# Reading a minibinder interface with 4a-hydroxytetrahydrobiopterin dehydratase

The target is 4a-hydroxytetrahydrobiopterin dehydratase, an enzyme of pterin cofactor recycling. The site combines its N-terminal segment and first helix with a nearby strand and a more distant stretch of loop.

Target sequence: MLMNLAEISKRMQRLKGWALEQNSIEKIFEFSSFKRAINFVNQVADIAENKEHHPDMIISYRIVRLSLSTHSEKTVTEKDFEVAEEIDKISL

Starting binder, 80 residues: DEEEVEISEKELVKQFREFAKKRDPELAKKVSPKKVANFFKKLVPDAKFVGGTYTMPKSVWAVLRYLLSNNEAYLEALIQ

Predicted starting complex, target first:
């Protein structure tokens, strides 16, 4: 089910540093060390398992790129925003 | 306190046809005032349509332009 555009705009404005890409919302996180990046990834994994909705993750040393989309809809949905909002609550 | 844009139905149909045309010239032919109205009713229900003119927040207009240009699912919703 496609989201209405005002809702997308509103959810994007509430997120911190996420960008709307073609079919996804994406954010790059940078950490002071590799171990801190991995700890963040594990916290993201906990959120993803609880929500049963998982981001794509690219880990490059101390940089983590997250991408959220709903593949069955070929775009972003409420689930993507729910996960992104929880990720934004992680203490960095 | 968001700024709004006002766009006539004619100009909207023209711009939506341009978005569709970049993908496939045949898709542009499927864009009509009725298709635009159905799209707005379904996906931009808070937009106002008065005197042949659509009014919506600038941020919503930006998302709309981006998705129609770059997202298959939203373009498909327009031309169905």
């Amino acid at each position: 089910m496609l989201m209405n555009l005002a809702e997308i705009s509103k959810r994007m404005q509430r997120l911190k540093g996420w960008a709307l890409e073609q079919n996804s919302i994406e954010k790059i996180f940078e950490f002071s060390s590799f171990k801190r990046a991995i700890n963040f990834v594990n916290q993201v994994a906990d959120i993803a398992e609880n929500k049963e909705h998982h981001p794509d993750m690219i880990i490059s040393y101390r940089i983590v790129r997250l991408s959220l989309s709903t593949h069955s809809e070929k775009t972003v949905t409420e689930k993507d925003f729910e996960v992104a909002e929880e990720i934004d609550k992680i203490s960095l | 306190d968001e700024e709004e844009v006002e766009i006539s139905e004619k100009e909207l149909v023209k711009q939506f046809r341009e978005f569709a045309k970049k993908r496939d010239p045949e898709l542009a032919k499927k864009v009509s005032p009725k298709k635009v109205a159905n799209f707005f009713k379904k996906l931009v229900p808070d937009a106002k349509f008065v005197g042949g003119t659509y009014t919506m927040p600038k941020s919503v207009w930006a998302v709309l332009r981006y998705l129609l240009s770059n997202n298959e699912a939203y373009l498909e919703a327009l031309i169905q």

All structures here are computed, as is the direction of every change in binding, and no experiment has confirmed them.

In the starting model, binder Phe39, Val44, Val60, Val63, Leu64 and Tyr74 gather around target Leu5. The binder's fourth helix runs past target Ser9 toward Leu20, Glu21 and Gln22, and the residues just beyond it reach target Thr75. Every mutation is in the binder, and each mutant is built from and compared with the reference, the best design so far.

## Around target Leu5

What happens if p.Tyr66Ile and p.Tyr74Lys replace two interface tyrosines? Predicted affinity is much lower. Ile66 still lies against target Leu20 and Glu21 but cannot hydrogen-bond to the Gln22 backbone. Lys74 only grazes the target, where tyrosine covered target Leu2 and Leu5 and bonded to the Met3 backbone. Either loss could matter.

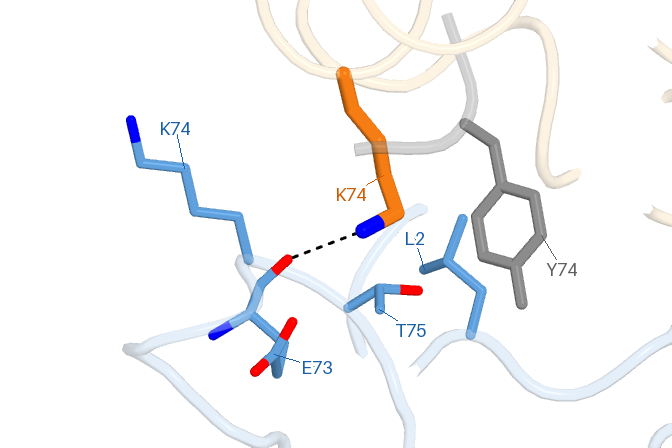
The p.Tyr74Lys site, with the old binder laid onto the new pose: old side chain gray, new one orange, and target Leu2, Glu73, Lys74 and Thr75 blue. In every panel, a dashed line is a polar contact in that particular model; the description keeps to bonds found in a majority of the models.

How does the binder fare with p.Glu2Gln and p.Phe39Arg? It scores far below the reference. Binder Glu2 has only a faint contact with target Gln13 to lose, whereas Phe39 rests on target Leu5 and Arg39 makes no lasting contact. A charge probably suits this hydrophobic cluster poorly.

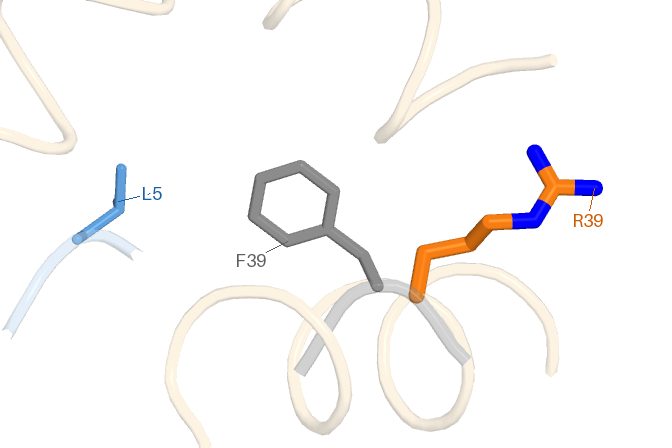
The p.Phe39Arg site with target Leu5.

What about p.Leu43His with p.Asn71Ser? The calculation strongly disfavors the pair. His43 keeps leucine's packing against target Leu2 and its backbone hydrogen bond to Leu5, although binder Phe39 loses hold of that leucine. The shorter Ser71 gives up asparagine's hydrogen bonds to target Gln22, Asn23 and Thr75. This mutant cannot tell us which disturbance counts more.

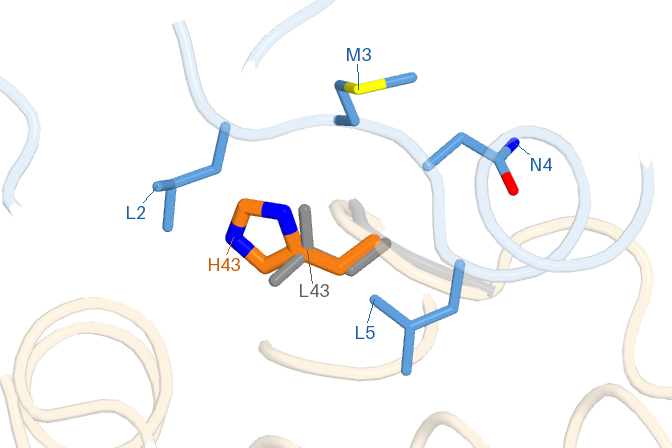
The p.Leu43His site beside target Leu2, Met3, Asn4 and Leu5.

Where do p.Glu2Ala and p.Val63Ser lead? They give a much poorer predicted binder, with no reliable placement on the target. In the reference, Val63 fits against target Leu5, Ile8 and Ser9. A small polar serine would plausibly leave that mostly nonpolar surface underfilled.

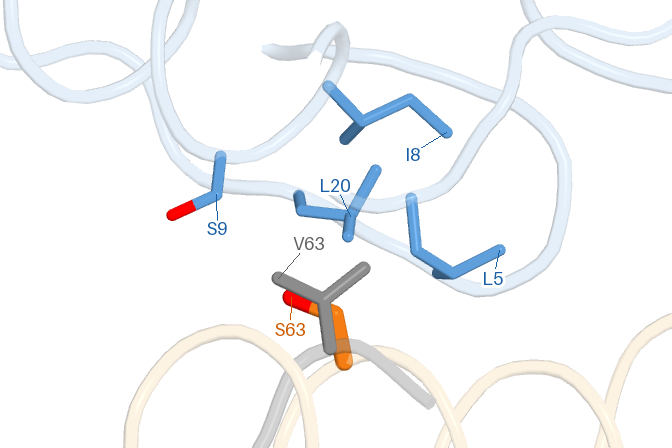
The p.Val63Ser site with target Leu5, Ile8, Ser9 and Leu20.

What do two amides, p.Val60Asn and p.Tyr74Gln, bring? Predicted affinity falls sharply, and the pose is too uncertain to read. Both original residues touch target Leu5, so making them amides may strip away its hydrophobic cover.

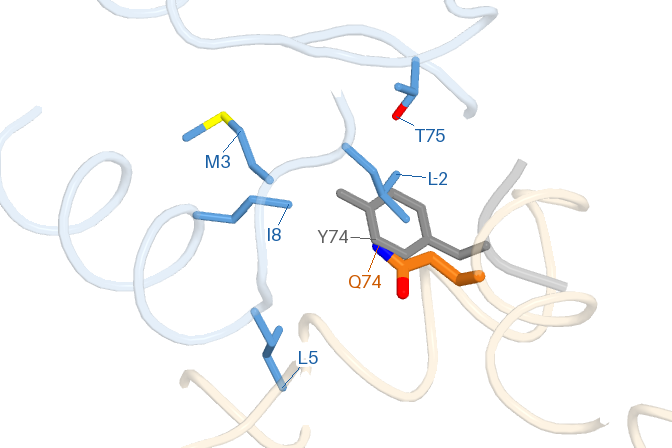
The p.Tyr74Gln site with target Leu2, Met3, Leu5, Ile8 and Thr75.

## Between the target's N-terminus and Thr75

Suppose two side chains grow, through p.Val60Leu and p.Ala73Asn? The mutant is far inferior by the score. Leu60 retains valine's contacts with target Leu5 and Ala6, while Asn73 trades alanine's contact with target Thr75 for Leu2 and a hydrogen bond to the Lys74 backbone. Binder Val63 shifts from target Leu5 to Leu20, so the new contacts may come at the expense of the central fit.

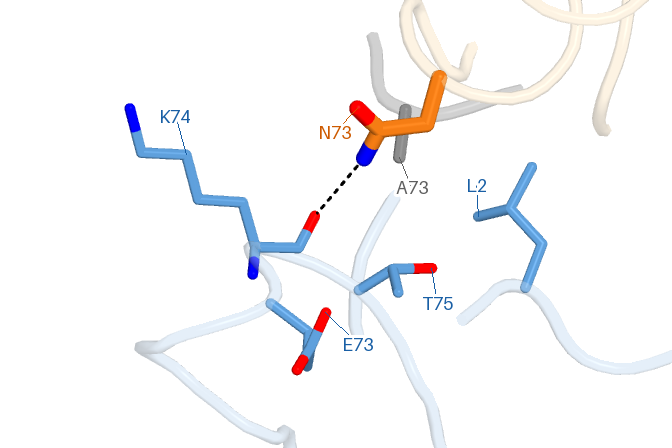
The p.Ala73Asn site among target Leu2, Glu73, Lys74 and Thr75.

How do the neighboring mutations p.Ala73Leu and p.Tyr74Asp turn out? They score far below the reference, and no trustworthy complex emerges. Aspartate would put a charge where the ring meets target Leu2 and Leu5, a likely penalty, and leucine might crowd target Thr75.

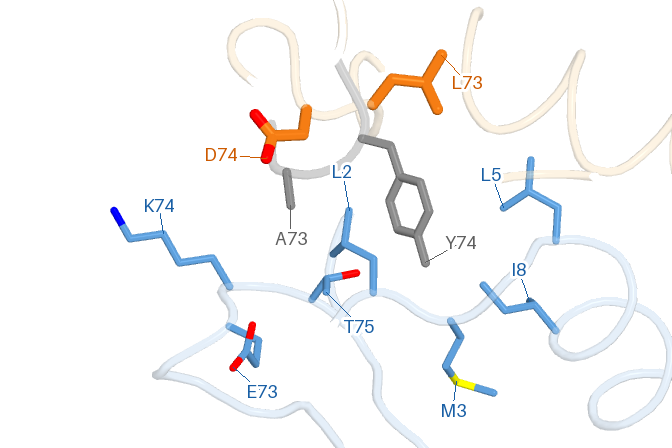
The p.Tyr74Asp and p.Ala73Leu mutant laid onto the earlier pose, near target Leu2, Met3, Leu5, Lys74 and Thr75.

What if p.Glu2Tyr accompanies p.Tyr74Phe? Predicted affinity is much lower. Binder Tyr2 has no stable contact. Phe74 still packs against target Leu2 and Leu5 and adds Thr75, but it lacks the hydroxyl that bonds to the target Met3 backbone, and binder Val63 loses target Leu5. The hydroxyl may anchor the ring, though the accompanying mutation prevents a clean attribution.

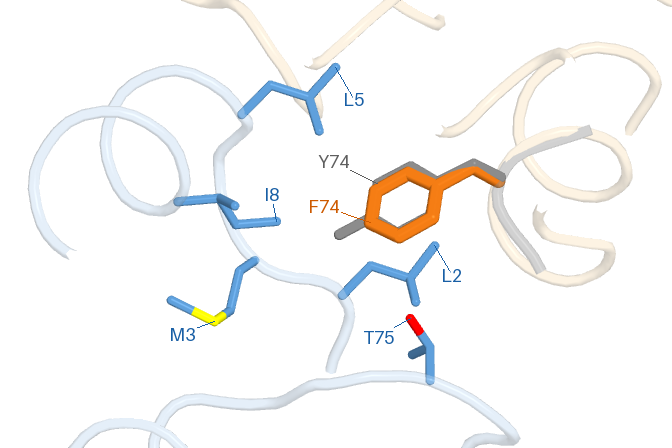
The p.Tyr74Phe site with target Leu2, Met3, Leu5, Ile8 and Thr75.

And larger aromatics, p.Val63Tyr with p.Tyr74Trp? They are heavily disfavored by the calculation, which finds no dependable pose. Both positions already meet target Leu5, so extra bulk may have nowhere to go.

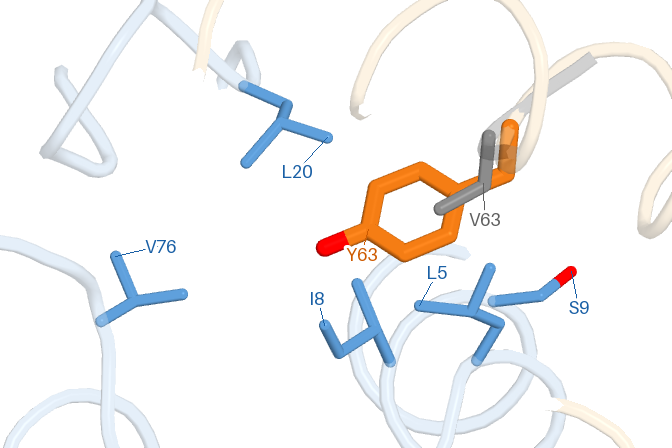
The p.Val63Tyr site, with the mutant laid onto the earlier pose, beside target Leu5, Ile8, Ser9, Leu20 and Val76.

## Along the target's Leu20–Asn23 segment

What follows from p.Leu67Ser and p.Asn71Leu? The result is a far poorer predicted binder. Ser67 contacts target Leu5, which Leu67 only brushes, but Leu71 merely leans on target Asn23, forfeiting hydrogen bonds to it, Gln22 and Thr75. A purely nonpolar side chain may be a mismatch for this polar patch.

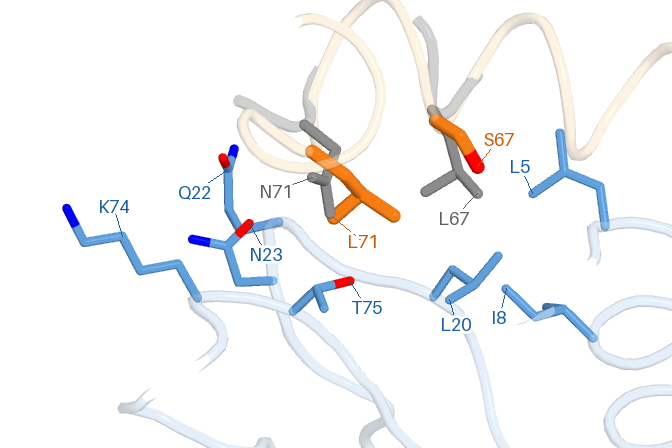
The p.Asn71Leu and p.Leu67Ser sites near target Leu5, Leu20, Gln22, Asn23 and Thr75.

What do p.Tyr66His and p.Leu67Met do together? Predicted affinity is higher, and both mutations pass into a new reference. His66 keeps the packing against target Leu20 and Glu21 and hydrogen-bonds to their backbone instead of that of Gln22. Met67 settles against target Leu5 and Leu20, where leucine makes only glancing contact. Methionine's flexible reach and histidine's compact polar ring could each contribute.

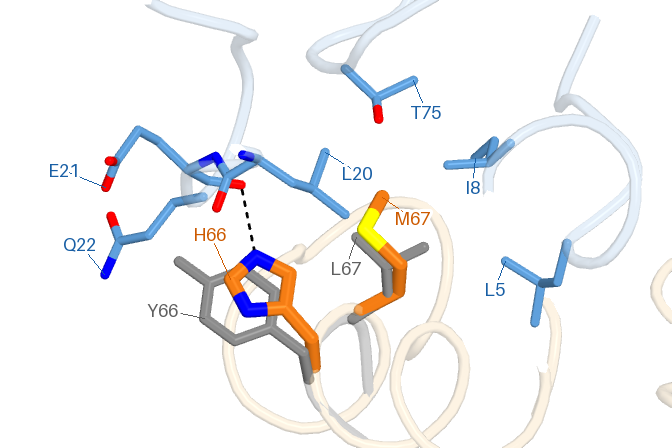
The p.Tyr66His and p.Leu67Met sites near target Leu5, Ile8, Leu20, Glu21 and Gln22.

On this background, how do p.Asn70Val and p.Tyr74Gln compare? They are far inferior by the score, and the binder cannot be placed with confidence. Asn70 normally lies against target Gln22, and Tyr74 spans target Leu2, Met3 and Leu5. Losing the tyrosine is the likelier cause, given its other replacements.

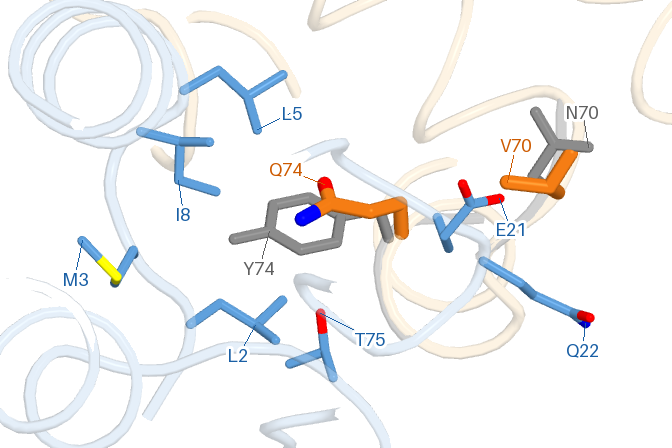
The p.Tyr74Gln and p.Asn70Val sites near target Leu2, Met3, Leu5, Glu21 and Gln22.

What of longer polar side chains, p.His66Lys and p.Asn70Gln? The mutant scores about level with the reference and is not kept. Lys66 preserves the contacts with target Leu20 and forms a salt bridge with Glu21, while binder Gln70 adds a hydrogen bond to the target Gln22 backbone. Such interactions may only repay the cost of shedding water and ordering flexible side chains.

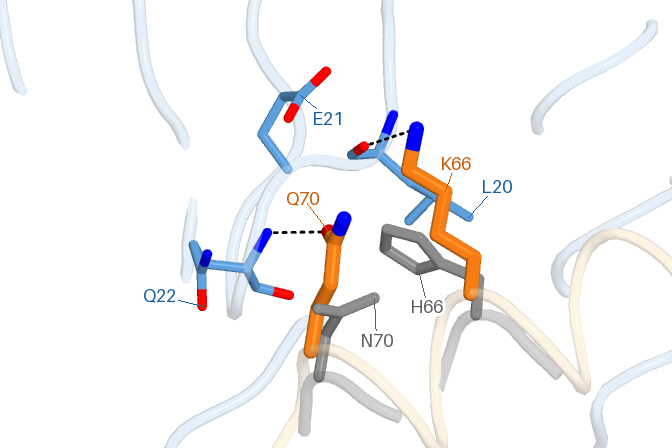
The p.His66Lys and p.Asn70Gln sites along target Leu20, Glu21 and Gln22.

## Facing the target's Lys74–Thr75 loop

Which way do p.Asn71Ser and p.Ala73Pro move the prediction? The mutant scores above the reference and replaces it. Ser71 keeps only the hydrogen bond to target Thr75, but Pro73 nestles against target Leu2, Lys74 and Thr75, whereas alanine scarcely reaches the target in this background. Binder His66 shifts its hydrogen bonding to the target Gln22 backbone, and Val63 takes over from Met67 against target Leu20. Proline may add both surface and rigidity near the start of the fifth helix. Ser71 also appears in the disfavored p.Leu43His mutant, so its company seems to matter.

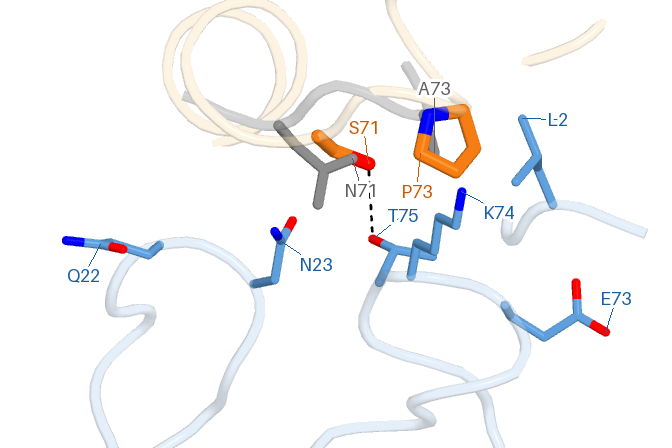
The p.Asn71Ser and p.Ala73Pro sites near target Leu2, Gln22, Asn23, Lys74 and Thr75.

What happens with p.Asp46Gln and p.Ser71Pro? Predicted affinity drops steeply. Gln46 makes firmer contact with target Ala6 than aspartate does, but Pro71 loses the bond to target Thr75, and binder Phe39 parts from target Leu5. Proline has no hydrogen-bond donor and may also distort this binder loop.

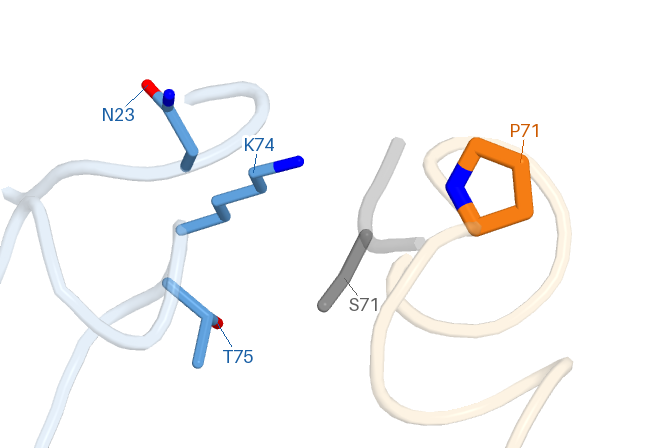
The p.Ser71Pro site with target Asn23, Lys74 and Thr75.

## The target's first helix and the binder's outer surface

How do p.Asp24Lys and p.Ser59Ala affect things? Predicted affinity is essentially unchanged, and the reference stands. Binder position 24 has no lasting contact either way. Ala59 gives up the hydrogen bonds that serine now makes to target Ser9 and Gln13, suggesting that they contribute little net benefit.

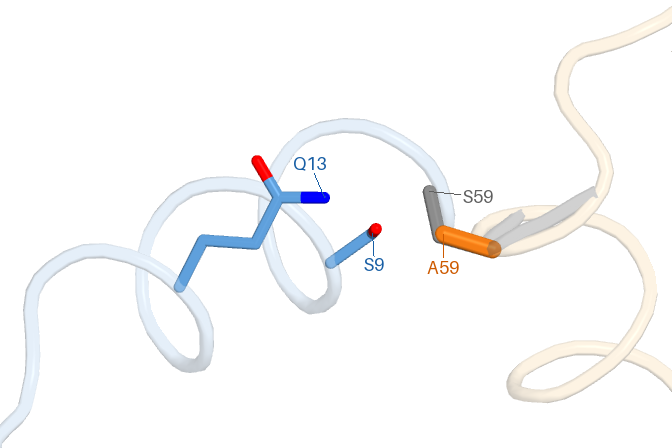
The p.Ser59Ala site with target Ser9 and Gln13.

Where does p.Lys42Glu with p.Val60Thr land? It scores about the same as the reference and is not carried forward. Glu42 just skims target Asn4, where lysine has no steady contact. Thr60 meets target Leu5 rather than Ala6, while binder Pro45 and Asp46 pick up target Ala6 and binder Val44 loses target Leu5. These exchanges may cancel.

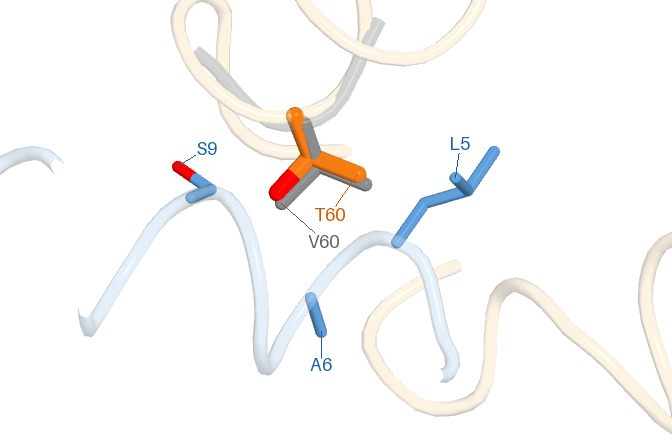
The p.Val60Thr site with target Leu5, Ala6 and Ser9.

What if p.Val60Thr is paired with p.Ser32Thr instead? The calculation shows no real preference, so the reference stays. Binder position 32 remains out of steady contact, and Thr60 only lightly touches target Leu5, Ala6 and Ser9, with the same shifts in binder residues 44 to 46. Threonine's valine-like shape probably explains why it is tolerated in both mutants.

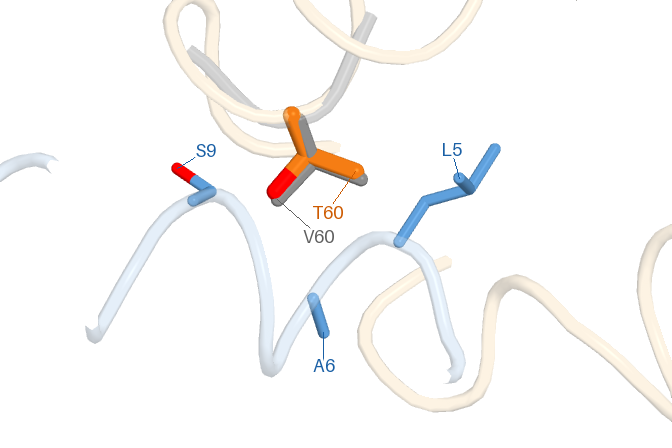
Target Leu5, Ala6 and Ser9 around p.Val60Thr in this mutant.

What comes of p.Glu6Arg and p.Thr53Ile, in the binder's strands? The mutant is a comparable predicted binder and is not adopted. Neither position holds a contact with the target before or after, consistent with the lack of change.

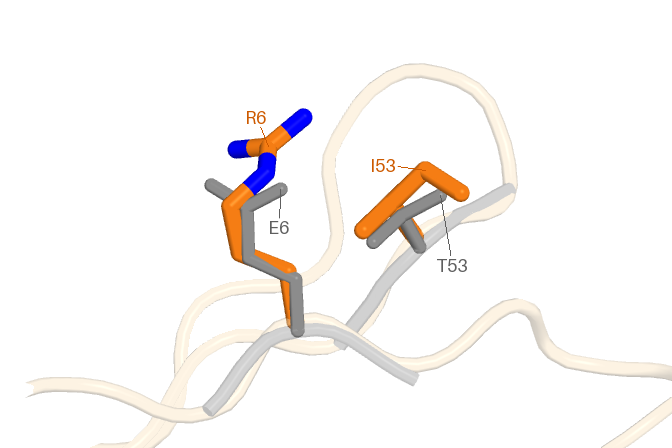
The p.Glu6Arg and p.Thr53Ile sites, with no target residue close enough to draw.

## The interface as a whole

The best design carries p.Tyr66His, p.Leu67Met, p.Asn71Ser and p.Ala73Pro. Its predicted affinity is higher than that of the starting binder, and its interface is modelled with confidence.

Final sequence: DEEEVEISEKELVKQFREFAKKRDPELAKKVSPKKVANFFKKLVPDAKFVGGTYTMPKSVWAVLRHMLSNSEPYLEALIQ

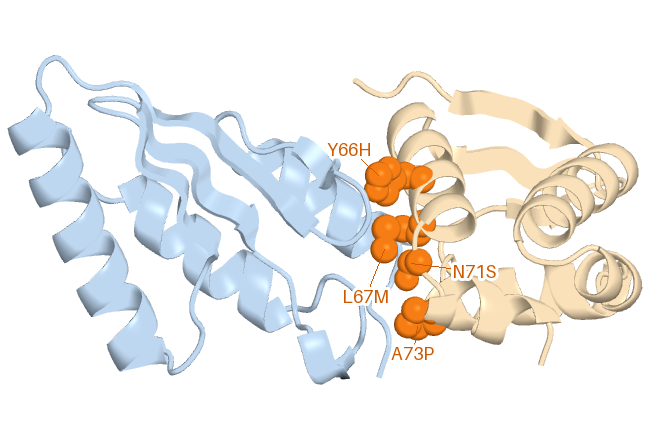
The final complex, with the target pale blue, the binder pale orange and side chains that differ from the start as orange spheres.

So what does this target want? Because the mutations come in pairs, the roles of single residues remain inferences. The predictions favor a close hydrophobic fit around target Leu5, supplied by binder Phe39, Val44, Val63, Leu64 and Met67, alongside the backbone hydrogen bond from binder Leu43. Most consistently they favor binder Tyr74, whose ring covers target Leu2 and Leu5 while it bonds to the Met3 backbone.

Toward the target's strand, they favor a side chain at binder position 66 that both packs and hydrogen-bonds, such as histidine or lysine, next to Met67. At target Thr75, they favor a small hydrogen-bonding residue at binder position 71 together with Pro73. They allow more freedom elsewhere, tolerating alanine at binder position 59 and threonine at 60.

The predictions argue against replacing binder Tyr74, putting a charge at 39, making 63 small and polar or much bulkier, and removing hydrogen bonding at 71. Extra polar contacts alone do not assure higher predicted affinity, so the fit around target Leu5 appears to come first.